Student: This site poses a mixed chemical problem: greasy aromatic side chains sit close to acidic groups and exposed backbone, so a binder has to satisfy oily and polar neighbors at once. The target is a transcriptional regulator from the bacterium Sutterella, and the binder is a nanobody.
Target sequence: MERATFKAVCEFFGSQKKTASALGVTPGAVNHVARGRKKLPLWWCLSIERLTGGAFSREALRPDVPWSAFDRQSVHEKPSWRPDARR
Starting nanobody: QVKLEESGGGLVQAGRSLRLSCAASEHLSSLSVLGWFRQAPGKERESVAVILSGSGYISYADSVKGRFTISRDNAKKTLYLQMNSLKPEDTAVYYCAARLKSSPGQMSWGQGTQVTVSS

Co-folded model of the target and the binder:
């Protein structure tokens, strides 16, 4: 489910490398998420939604997350550390 | 790149329907991404409906689900957007967008067609 949707995101951007470039992360990080080895980070969902003009909403990418409870506050803050899915 | 030409826009009353057409210069089977986007004044361009040819993934914006339907006619090289139950908030310039499988870096965009929905 999650893995199949993220593979479609990579198809939208053209490749895993292009997806990584668009998100500002490493291709390795993208590959780990595409293979299901790492969860799709929440801030990736926000960036993907914005960069795709909503073709992939945060709700479609992570339906397990109660986005309506977090819309205004908790998910708009970028982490103070580098967003790196290899961790 | 692929040339795209939208048609079918216009002024309509709320609750009515329109069908947008996008004629492509290439066979639709040669496109990896096909879709409709829109931009209202003062807003960012947003996805309305998108088909990804490889996976078969189809997305709709939440605001249009159940009202809009994307479809295609391969013989006519044409992508369609059927827009039912139109609302004033659907007012925007609607763009057809596509990417060639052979040129995976660049989206091609049409000139846009204006849709105006009066209350």
């Amino acid at each position: 489910m999650e893995r199949a949707t993220f593979k479609a995101v990579c198809e939208f951007f053209g490749s895993q490398k292009k997806t990584a470039s668009a998100l500002g992360v490493t291709p390795g990080a993208v590959n780990h998420v595409a293979r299901g080895r790492k969860k799709l980070p929440l801030w990736w969902c926000l960036s993907i939604e914005r960069l795709t003009g909503g073709a992939f909403s945060r709700e479609a990418l992570r339906p397990d997350v109660p986005w309506s409870a977090f819309d205004r506050q908790s998910v708009h803050e970028k982490p103070s550390w580098r967003p790196d899915a290899r961790r | 790149q692929v040339k795209l030409e939208e048609s079918g826009g216009g002024l309509v009353q709320a609750g009515r329907s329109l069908r947008l057409s996008c004629a492509a210069s290439e066979h639709l089977s040669s496109l990896s991404v096909l879709g409709w986007f829109r931009q209202a004044p003062g807003k960012e361009r947003e996805s309305v409906a998108v088909i990804l040819s490889g996976s078969g993934y189809i997305s709709y914006a939440d605001s249009v689900k159940g009202r809009f339907t994307i479809s295609r006619d391969n013989a006519k090289k044409t992508l369609y957007l059927q827009m039912n139950s139109l609302k004033p908030e659907d007012t925007a310039v609607y763009y057809c967008a596509a990417r060639l499988k052979s040129s995976p870096g660049q989206m091609s965009w049409g000139q846009g067609t204006q849709v105006t929905v009066s209350s």
How does the starting design meet that surface?

Tutor: Numbering runs sequentially along each chain. Everything here, poses and effects on binding alike, is a model's reasonable guess, not a measurement. In the nanobody, Phe37, Val50 and Leu52 lean on target Phe12, and Leu52 also reaches Ala8 and Glu11. Tyr57 covers target Ala8 and Phe56. The backbones of Gly54 and Ser55 hydrogen-bond to Glu11, as does the Ser55 side chain. Ser59 and Arg99 use their side chains to hydrogen-bond to the target's backbone, at Ala55 and Phe12 respectively. Ser47 pairs with Gly53 backbone to backbone and touches Ala55. One awkward spot is the nanobody's Asp62, close to the like-charged Glu59.

Student: The first variant carries two mutations, serine 59 to tyrosine and glycine 105 to alanine. How does it compare with the parent?

Tutor: It is predicted to impair binding, plainly, so the parent stays. Ser59 hydrogen-bonds to the backbone of target Ala55 and rests against that residue, while Gly105 only skims Lys18. The model finds no reliable placement for the variant, so its new contacts can't be read. Tyrosine's bulk may be too much where a small serine sat, though the pair doesn't separate the two mutations.

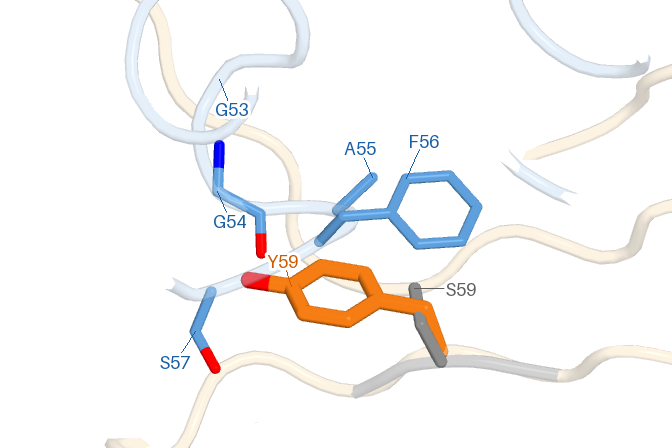
Serine 59 to tyrosine laid onto the parent's pose, with the old side chain gray, the new one orange and target residues Gly53 to Ser57 blue. Dashes in these pictures mark polar contacts in a single prediction; the text goes by what most predictions agree on, which may be fewer bonds.

Student: What about serine 59 to proline with arginine 99 to tyrosine?

Tutor: The predicted effect is strongly negative, and the parent is unchanged. Both starting side chains hydrogen-bond to target backbone, Ser59 at Ala55 and Arg99 at Phe12. Again the variant's pose is unreliable. Proline's side chain cannot hydrogen-bond, which probably costs the Ala55 link; how much the loss of arginine adds is unclear.

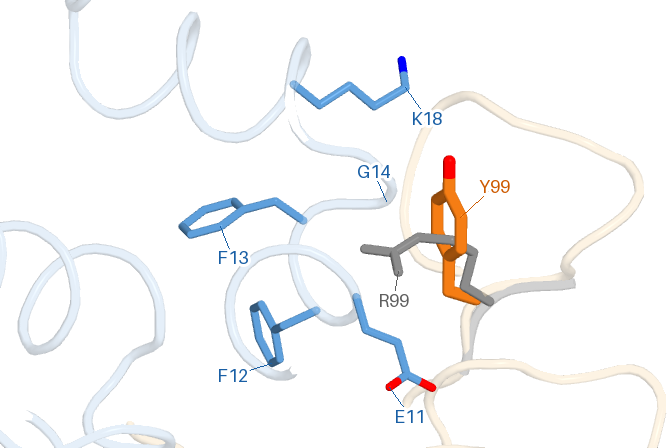
Arginine 99 to tyrosine laid onto the parent's pose, near target residues Glu11, Phe12, Phe13, Gly14 and Lys18.

Student: Now serine 53 to asparagine and glycine 54 to leucine, both in the second binding loop.

Tutor: This one is computed to be neutral, about level with the parent, and it isn't carried forward. Ser53 makes only slight contact with target Glu11; Asn53 gains a backbone hydrogen bond to it. Leu54 keeps glycine's backbone bond to Glu11 and lays its side chain against that residue. Arg99 also picks up a bond to Glu11's backbone. The added contacts bring no predicted gain, perhaps because an oily leucine is a poor partner for a charged glutamate.

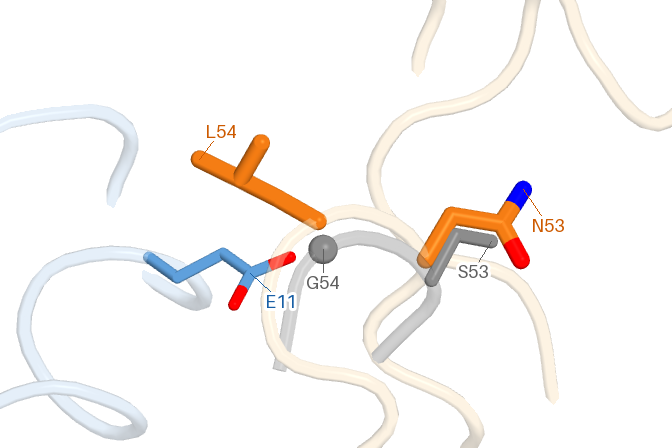
Glycine 54 to leucine and serine 53 to asparagine, beside target Glu11.

Student: Suppose serine 53 becomes threonine and methionine 107 becomes phenylalanine?

Tutor: That pair is predicted to improve binding, and the variant becomes the new parent. Thr53 touches Glu11 as lightly as serine did. Met107 had no lasting contact with the target, whereas Phe107 rests against Phe12. Arg99 now bonds to the backbone of Glu11 as well as Phe12, while Phe37 lets go of Phe12. An aromatic ring meeting another is a likely source of the gain, but the mutations came together.

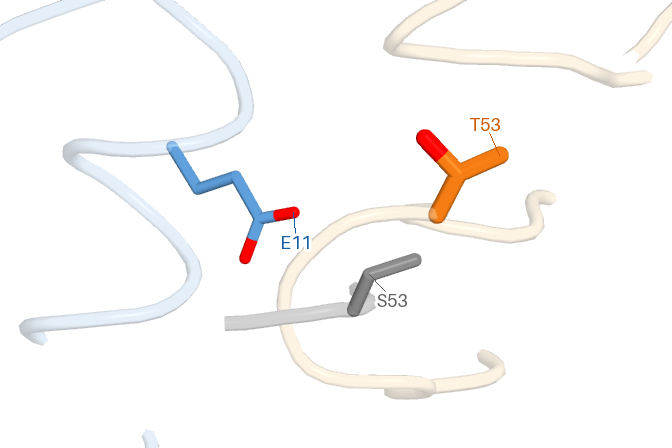
Serine 53 to threonine, beside target Glu11.

Student: From that parent, try valine 50 to histidine and glycine 54 to serine.

Tutor: It is predicted to destabilize the complex badly, so the Thr53 and Phe107 design remains the parent. Val50 sits against target Phe12, and Gly54 offers its backbone to Glu11. Neither replacement can be placed with confidence. Histidine is more polar than valine, which may suit the oily face of Phe12 less well; the share due to Ser54 is unknown.

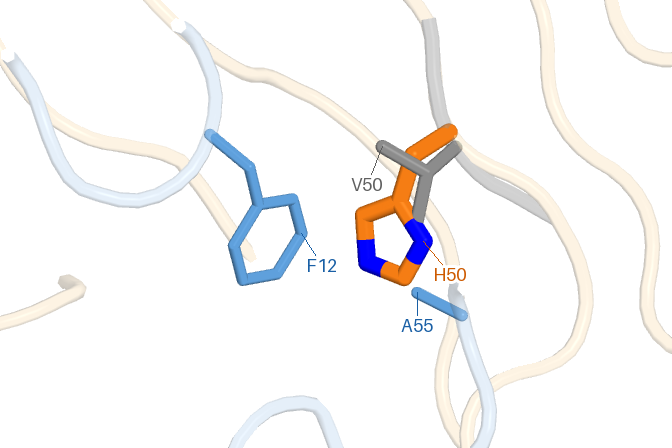
Valine 50 to histidine, near target residues Phe12 and Ala55.

Student: Next, serine 32 to aspartate together with leucine 52 to valine.

Tutor: The predicted effect is close to nil, and the parent is kept. Ser32 grazes target Glu11, but Asp32 holds no lasting contact. Leu52 touches Ala8, Glu11 and Phe12; Val52 touches only Glu11. The whole pose shifts, bringing Val50 against Ala55 and Tyr57 against Thr5. Valine is shorter than leucine, so it plausibly reaches less, and the new contacts may make up for that.

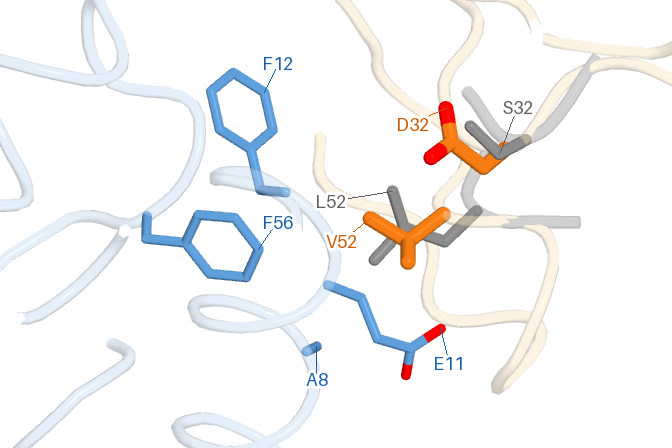
Leucine 52 to valine and serine 32 to aspartate, near target residues Ala8, Glu11, Phe12 and Phe56.

Student: How does tyrosine 57 to glutamate fare, combined with phenylalanine 107 to tyrosine?

Tutor: Computed to be very unfavorable; the parent holds. Tyr57 covers target Ala8 and Phe56, and Phe107 rests against Phe12. The model gives no trustworthy pose for the replacements. Glu57 would bring a negative charge to an apolar patch, a likely problem. Tyr107 keeps a ring but adds a hydroxyl, and its effect can't be separated out.

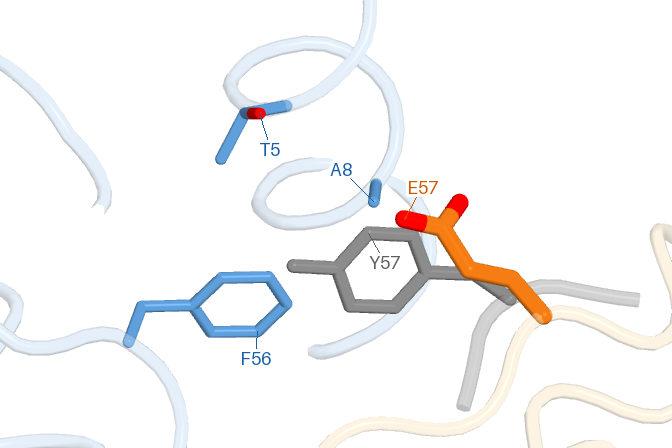
Tyrosine 57 to glutamate laid onto the parent's pose, near target residues Thr5, Ala8 and Phe56.

Student: And tyrosine 57 to methionine with arginine 99 to isoleucine?

Tutor: Binding is predicted to be greatly impaired, and the parent doesn't change. Tyr57 has the same two neighbors, Ala8 and Phe56, while the Arg99 side chain hydrogen-bonds to the backbone of Glu11 and Phe12. The variant's contacts are too uncertain to read. Isoleucine's side chain cannot hydrogen-bond, so those links would be lost; methionine is apolar but has no ring. Either could contribute.

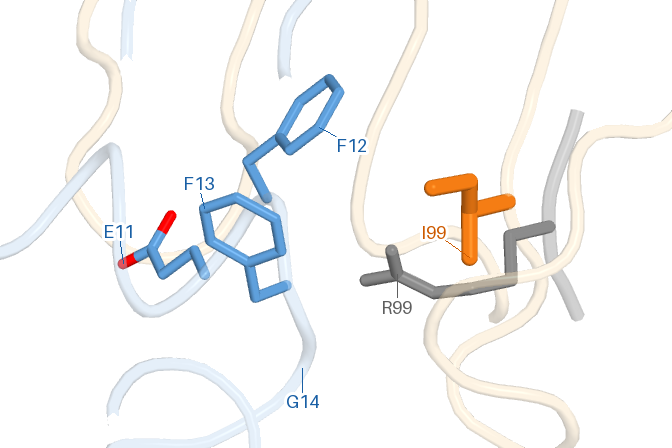
Arginine 99 to isoleucine, near target residues Glu11, Phe12, Phe13 and Gly14.

Student: What if arginine 99 becomes lysine instead, with leucine 31 to phenylalanine?

Tutor: This variant is predicted to stabilize the complex and becomes the parent. Lys99 keeps the side-chain hydrogen bond to Phe12's backbone but gives up the one to Glu11. Position 31 has no lasting target contact before or after. The contacts therefore don't explain the gain; they show only that lysine, also long and positively charged, can preserve one of arginine's links.

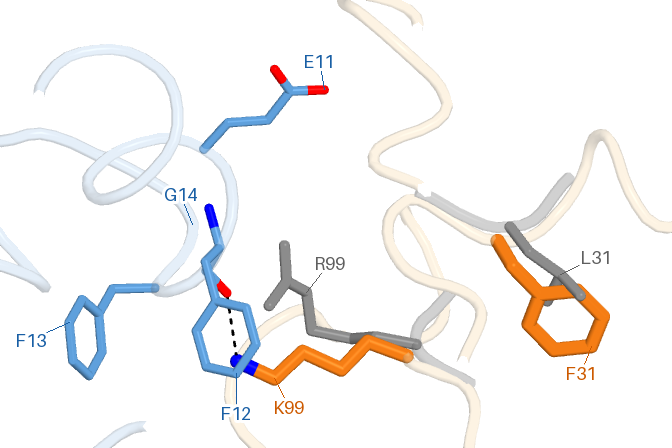
Arginine 99 to lysine and leucine 31 to phenylalanine, near target residues Glu11, Phe12, Phe13 and Gly14.

Student: On top of that, valine 33 to asparagine and glycine 54 to asparagine?

Tutor: The predicted effect is positive, and this variant takes over as the parent. Val33 rested against target Phe12; Asn33 instead hydrogen-bonds through its side chain to Phe12's backbone. Asn54 keeps the backbone bond to Glu11 that glycine made. The new polar link at position 33 is a plausible reason for the gain, though Asn54 may share in it.

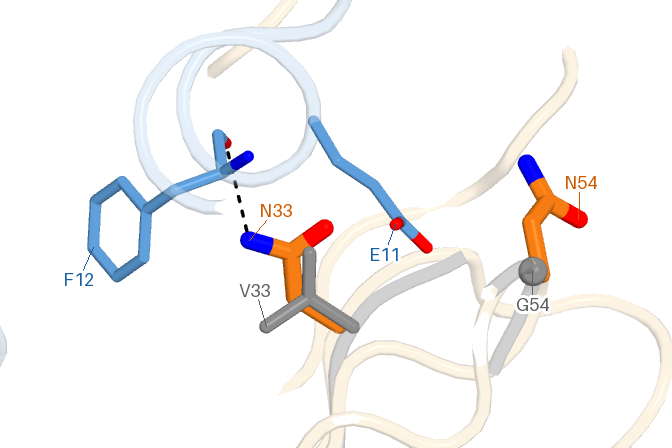
Valine 33 to asparagine and glycine 54 to asparagine, near target residues Glu11 and Phe12.

Student: Leucine 52 to valine comes up again, now with tyrosine 57 to arginine.

Tutor: Here the predicted effect is strongly negative, and the parent stays. Leu52 spans Ala8, Glu11 and Phe12, next to Tyr57 on Ala8 and Phe56. No dependable pose emerges for the pair. Arginine would put a positive charge where an aromatic ring met apolar neighbors, a likely cost. Valine 52 came out neutral in other company, which casts suspicion on Arg57 without proving it.

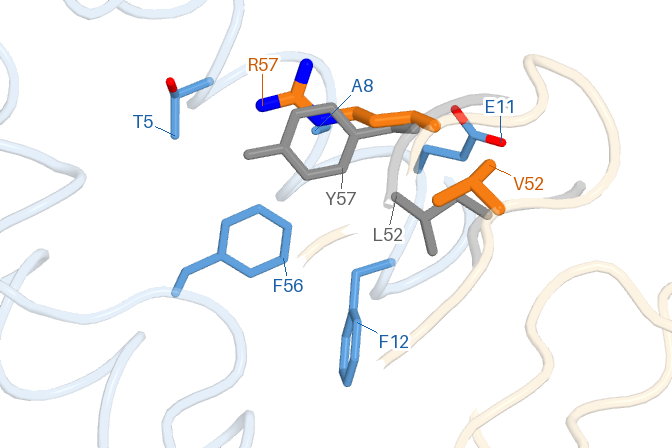
Tyrosine 57 to arginine and leucine 52 to valine laid onto the parent's pose, near target residues Thr5, Ala8, Glu11, Phe12 and Phe56.

Student: Then serine 55 to phenylalanine and tyrosine 57 to leucine?

Tutor: The complex is predicted to be heavily destabilized, leaving the parent as it was. Ser55 hydrogen-bonds to target Glu11 through both backbone and side chain, and Tyr57 covers Ala8 and Phe56. The new arrangement is unresolved. Phenylalanine's side chain cannot replace serine's hydrogen bond, which probably hurts; leucine keeps the oily character at 57 but not the ring.

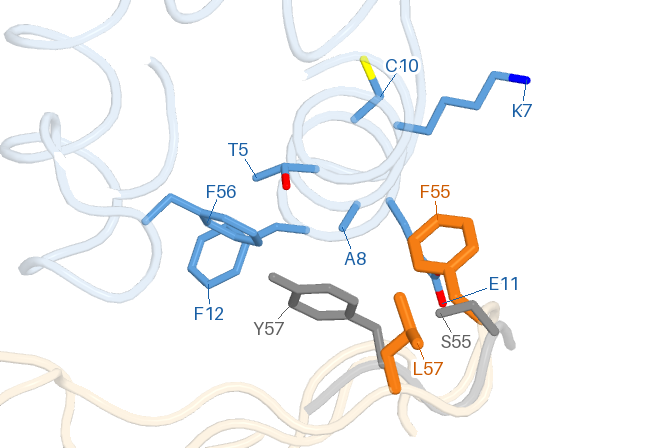
Tyrosine 57 to leucine and serine 55 to phenylalanine laid onto the parent's pose, with target residues including Ala8, Glu11, Phe12 and Phe56.

Student: How about leucine 52 to methionine with phenylalanine 107 to threonine?

Tutor: Much worse than the parent, by prediction, so it is set aside. Met52 keeps leucine's contacts with Ala8, Glu11 and Phe12 and adds Phe56. Thr107, however, has no lasting contact where Phe107 met Phe12. Phe37 moves onto Phe12 and Tyr57 onto Thr5. Losing the aromatic ring at 107 fits the drop better than anything seen at 52, but that is an inference from a joint change.

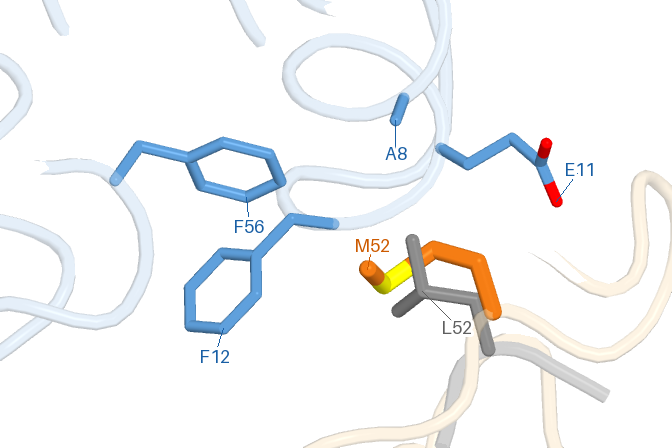
Leucine 52 to methionine, near target residues Ala8, Glu11, Phe12 and Phe56.

Student: Asparagine 54 to isoleucine, along with serine 55 to asparagine?

Tutor: It is computed to be highly unfavorable, and the parent remains. Both positions hydrogen-bond to target Glu11, Asn54 by backbone and Ser55 by backbone and side chain. The variant has no pose worth reading. Asn55 is polar but larger than serine, so size may matter here; Ile54 could equally be to blame.

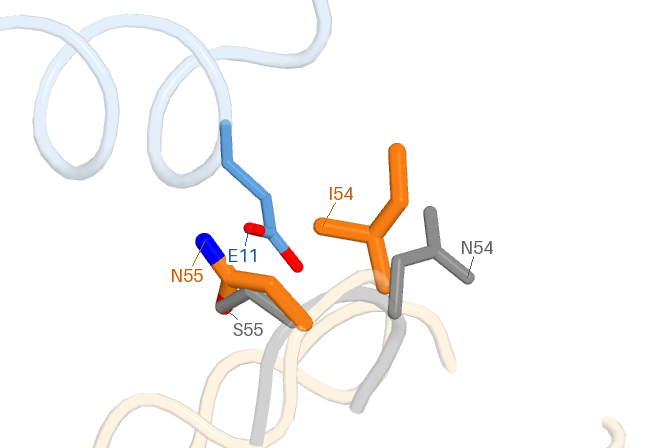
Serine 55 to asparagine and asparagine 54 to isoleucine laid onto the parent's pose, beside target Glu11.

Student: Does serine 55 to aspartate, with glycine 105 to threonine, do any better?

Tutor: No, binding is predicted to be severely impaired, and the parent is retained. Ser55 has its double link to Glu11, while Gly105 has no lasting target contact. The modelled placement is again unreliable. Aspartate would set a negative charge beside the negative Glu11, so repulsion is a likely part of the loss.

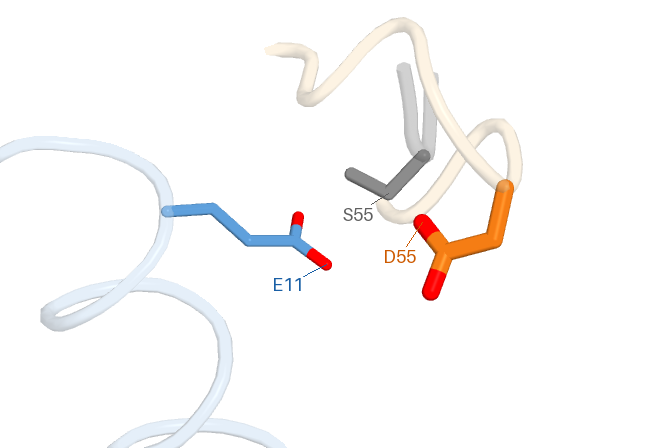
Serine 55 to aspartate, beside target Glu11.

Student: Valine 50 to tyrosine and serine 59 to leucine?

Tutor: The predicted effect is negative and large; the parent stands. Val50 rests against Phe12, and the Ser59 side chain hydrogen-bonds to Ala55's backbone. Neither new side chain is placed confidently. Leucine cannot make that hydrogen bond, a probable cost, and tyrosine is far bulkier than valine. The two effects can't be divided.

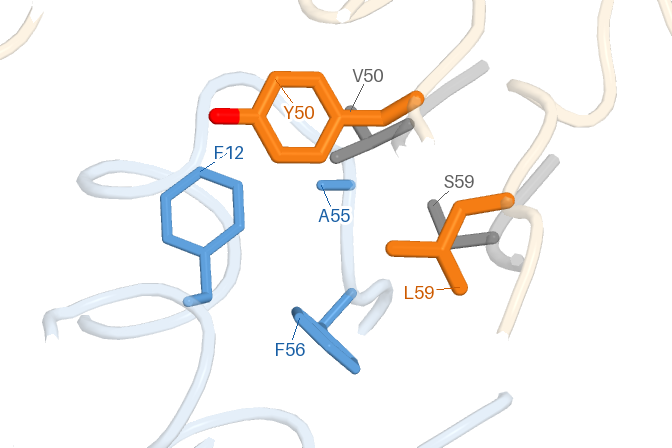
Serine 59 to leucine and valine 50 to tyrosine, near target residues Phe12, Ala55 and Phe56.

Student: And leucine 52 to alanine with asparagine 54 to lysine?

Tutor: This variant is predicted to bind far less well than the parent, which is kept. Leu52 covers Ala8, Glu11 and Phe12, and Asn54's backbone bonds to Glu11. The new contacts are unclear. Alanine is too small to fill leucine's place, a likely loss. Lysine's charge is opposite to Glu11's, yet any attraction doesn't rescue the pair.

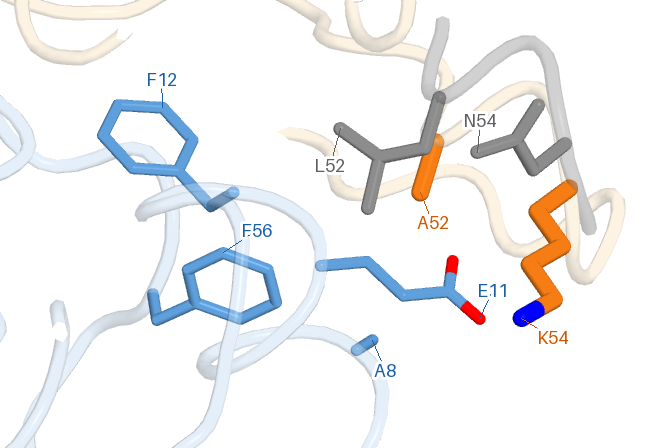
Leucine 52 to alanine and asparagine 54 to lysine, near target residues Ala8, Glu11, Phe12 and Phe56.

Student: Which design stands at the end, and what should I learn from it?

Tutor: The best is the parent carrying Phe31, Asn33, Thr53, Asn54, Lys99 and Phe107, predicted to bind far better than the starting nanobody.
Final nanobody: QVKLEESGGGLVQAGRSLRLSCAASEHLSSFSNLGWFRQAPGKERESVAVILTNSGYISYADSVKGRFTISRDNAKKTLYLQMNSLKPEDTAVYYCAAKLKSSPGQFSWGQGTQVTVSS

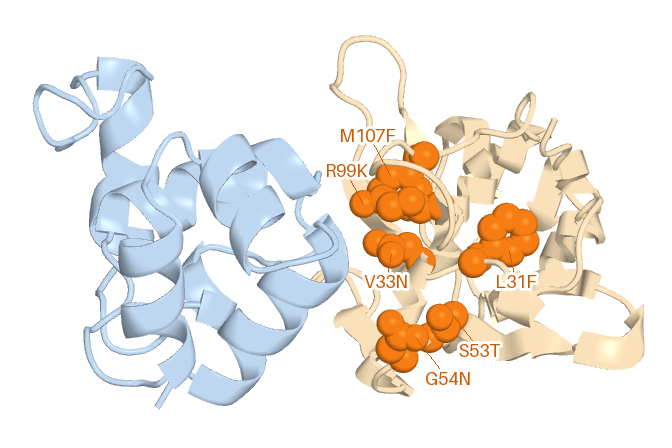
The whole final complex, with the target pale blue, the nanobody pale orange and the side chains changed from the start shown as orange spheres.

Tutor: The predictions favor a binder that treats target Phe12 as the center, with oily side chains against its ring and polar ones reaching its backbone. Val50 and Leu52 supply apolar contact; no substitute tried at either is predicted to beat them, though valine at 52 was once neutral. Phenylalanine at 107 looks helpful, while asparagine at 33 and a long basic side chain at 99 can reach the backbone.

Around Glu11, small, uncharged Ser55 is favored, and phenylalanine, asparagine and aspartate there all came with large predicted losses. Position 54 is harder to read: its contact is through backbone, and its results vary with the accompanying mutation. Ser59 suits the backbone at Ala55, and tyrosine, proline and leucine all fared worse. Tyr57 suits the patch of Ala8 and Phe56, where charged and ringless replacements alike did badly.

So avoid charge on that apolar patch, added negative charge near Glu11, and the loss of side chains that hydrogen-bond to the target's backbone. Most of these lessons rest on paired mutations, so hold them as leads rather than rules. Asp62, near like-charged Glu59, was never varied, and whether changing it would help remains open.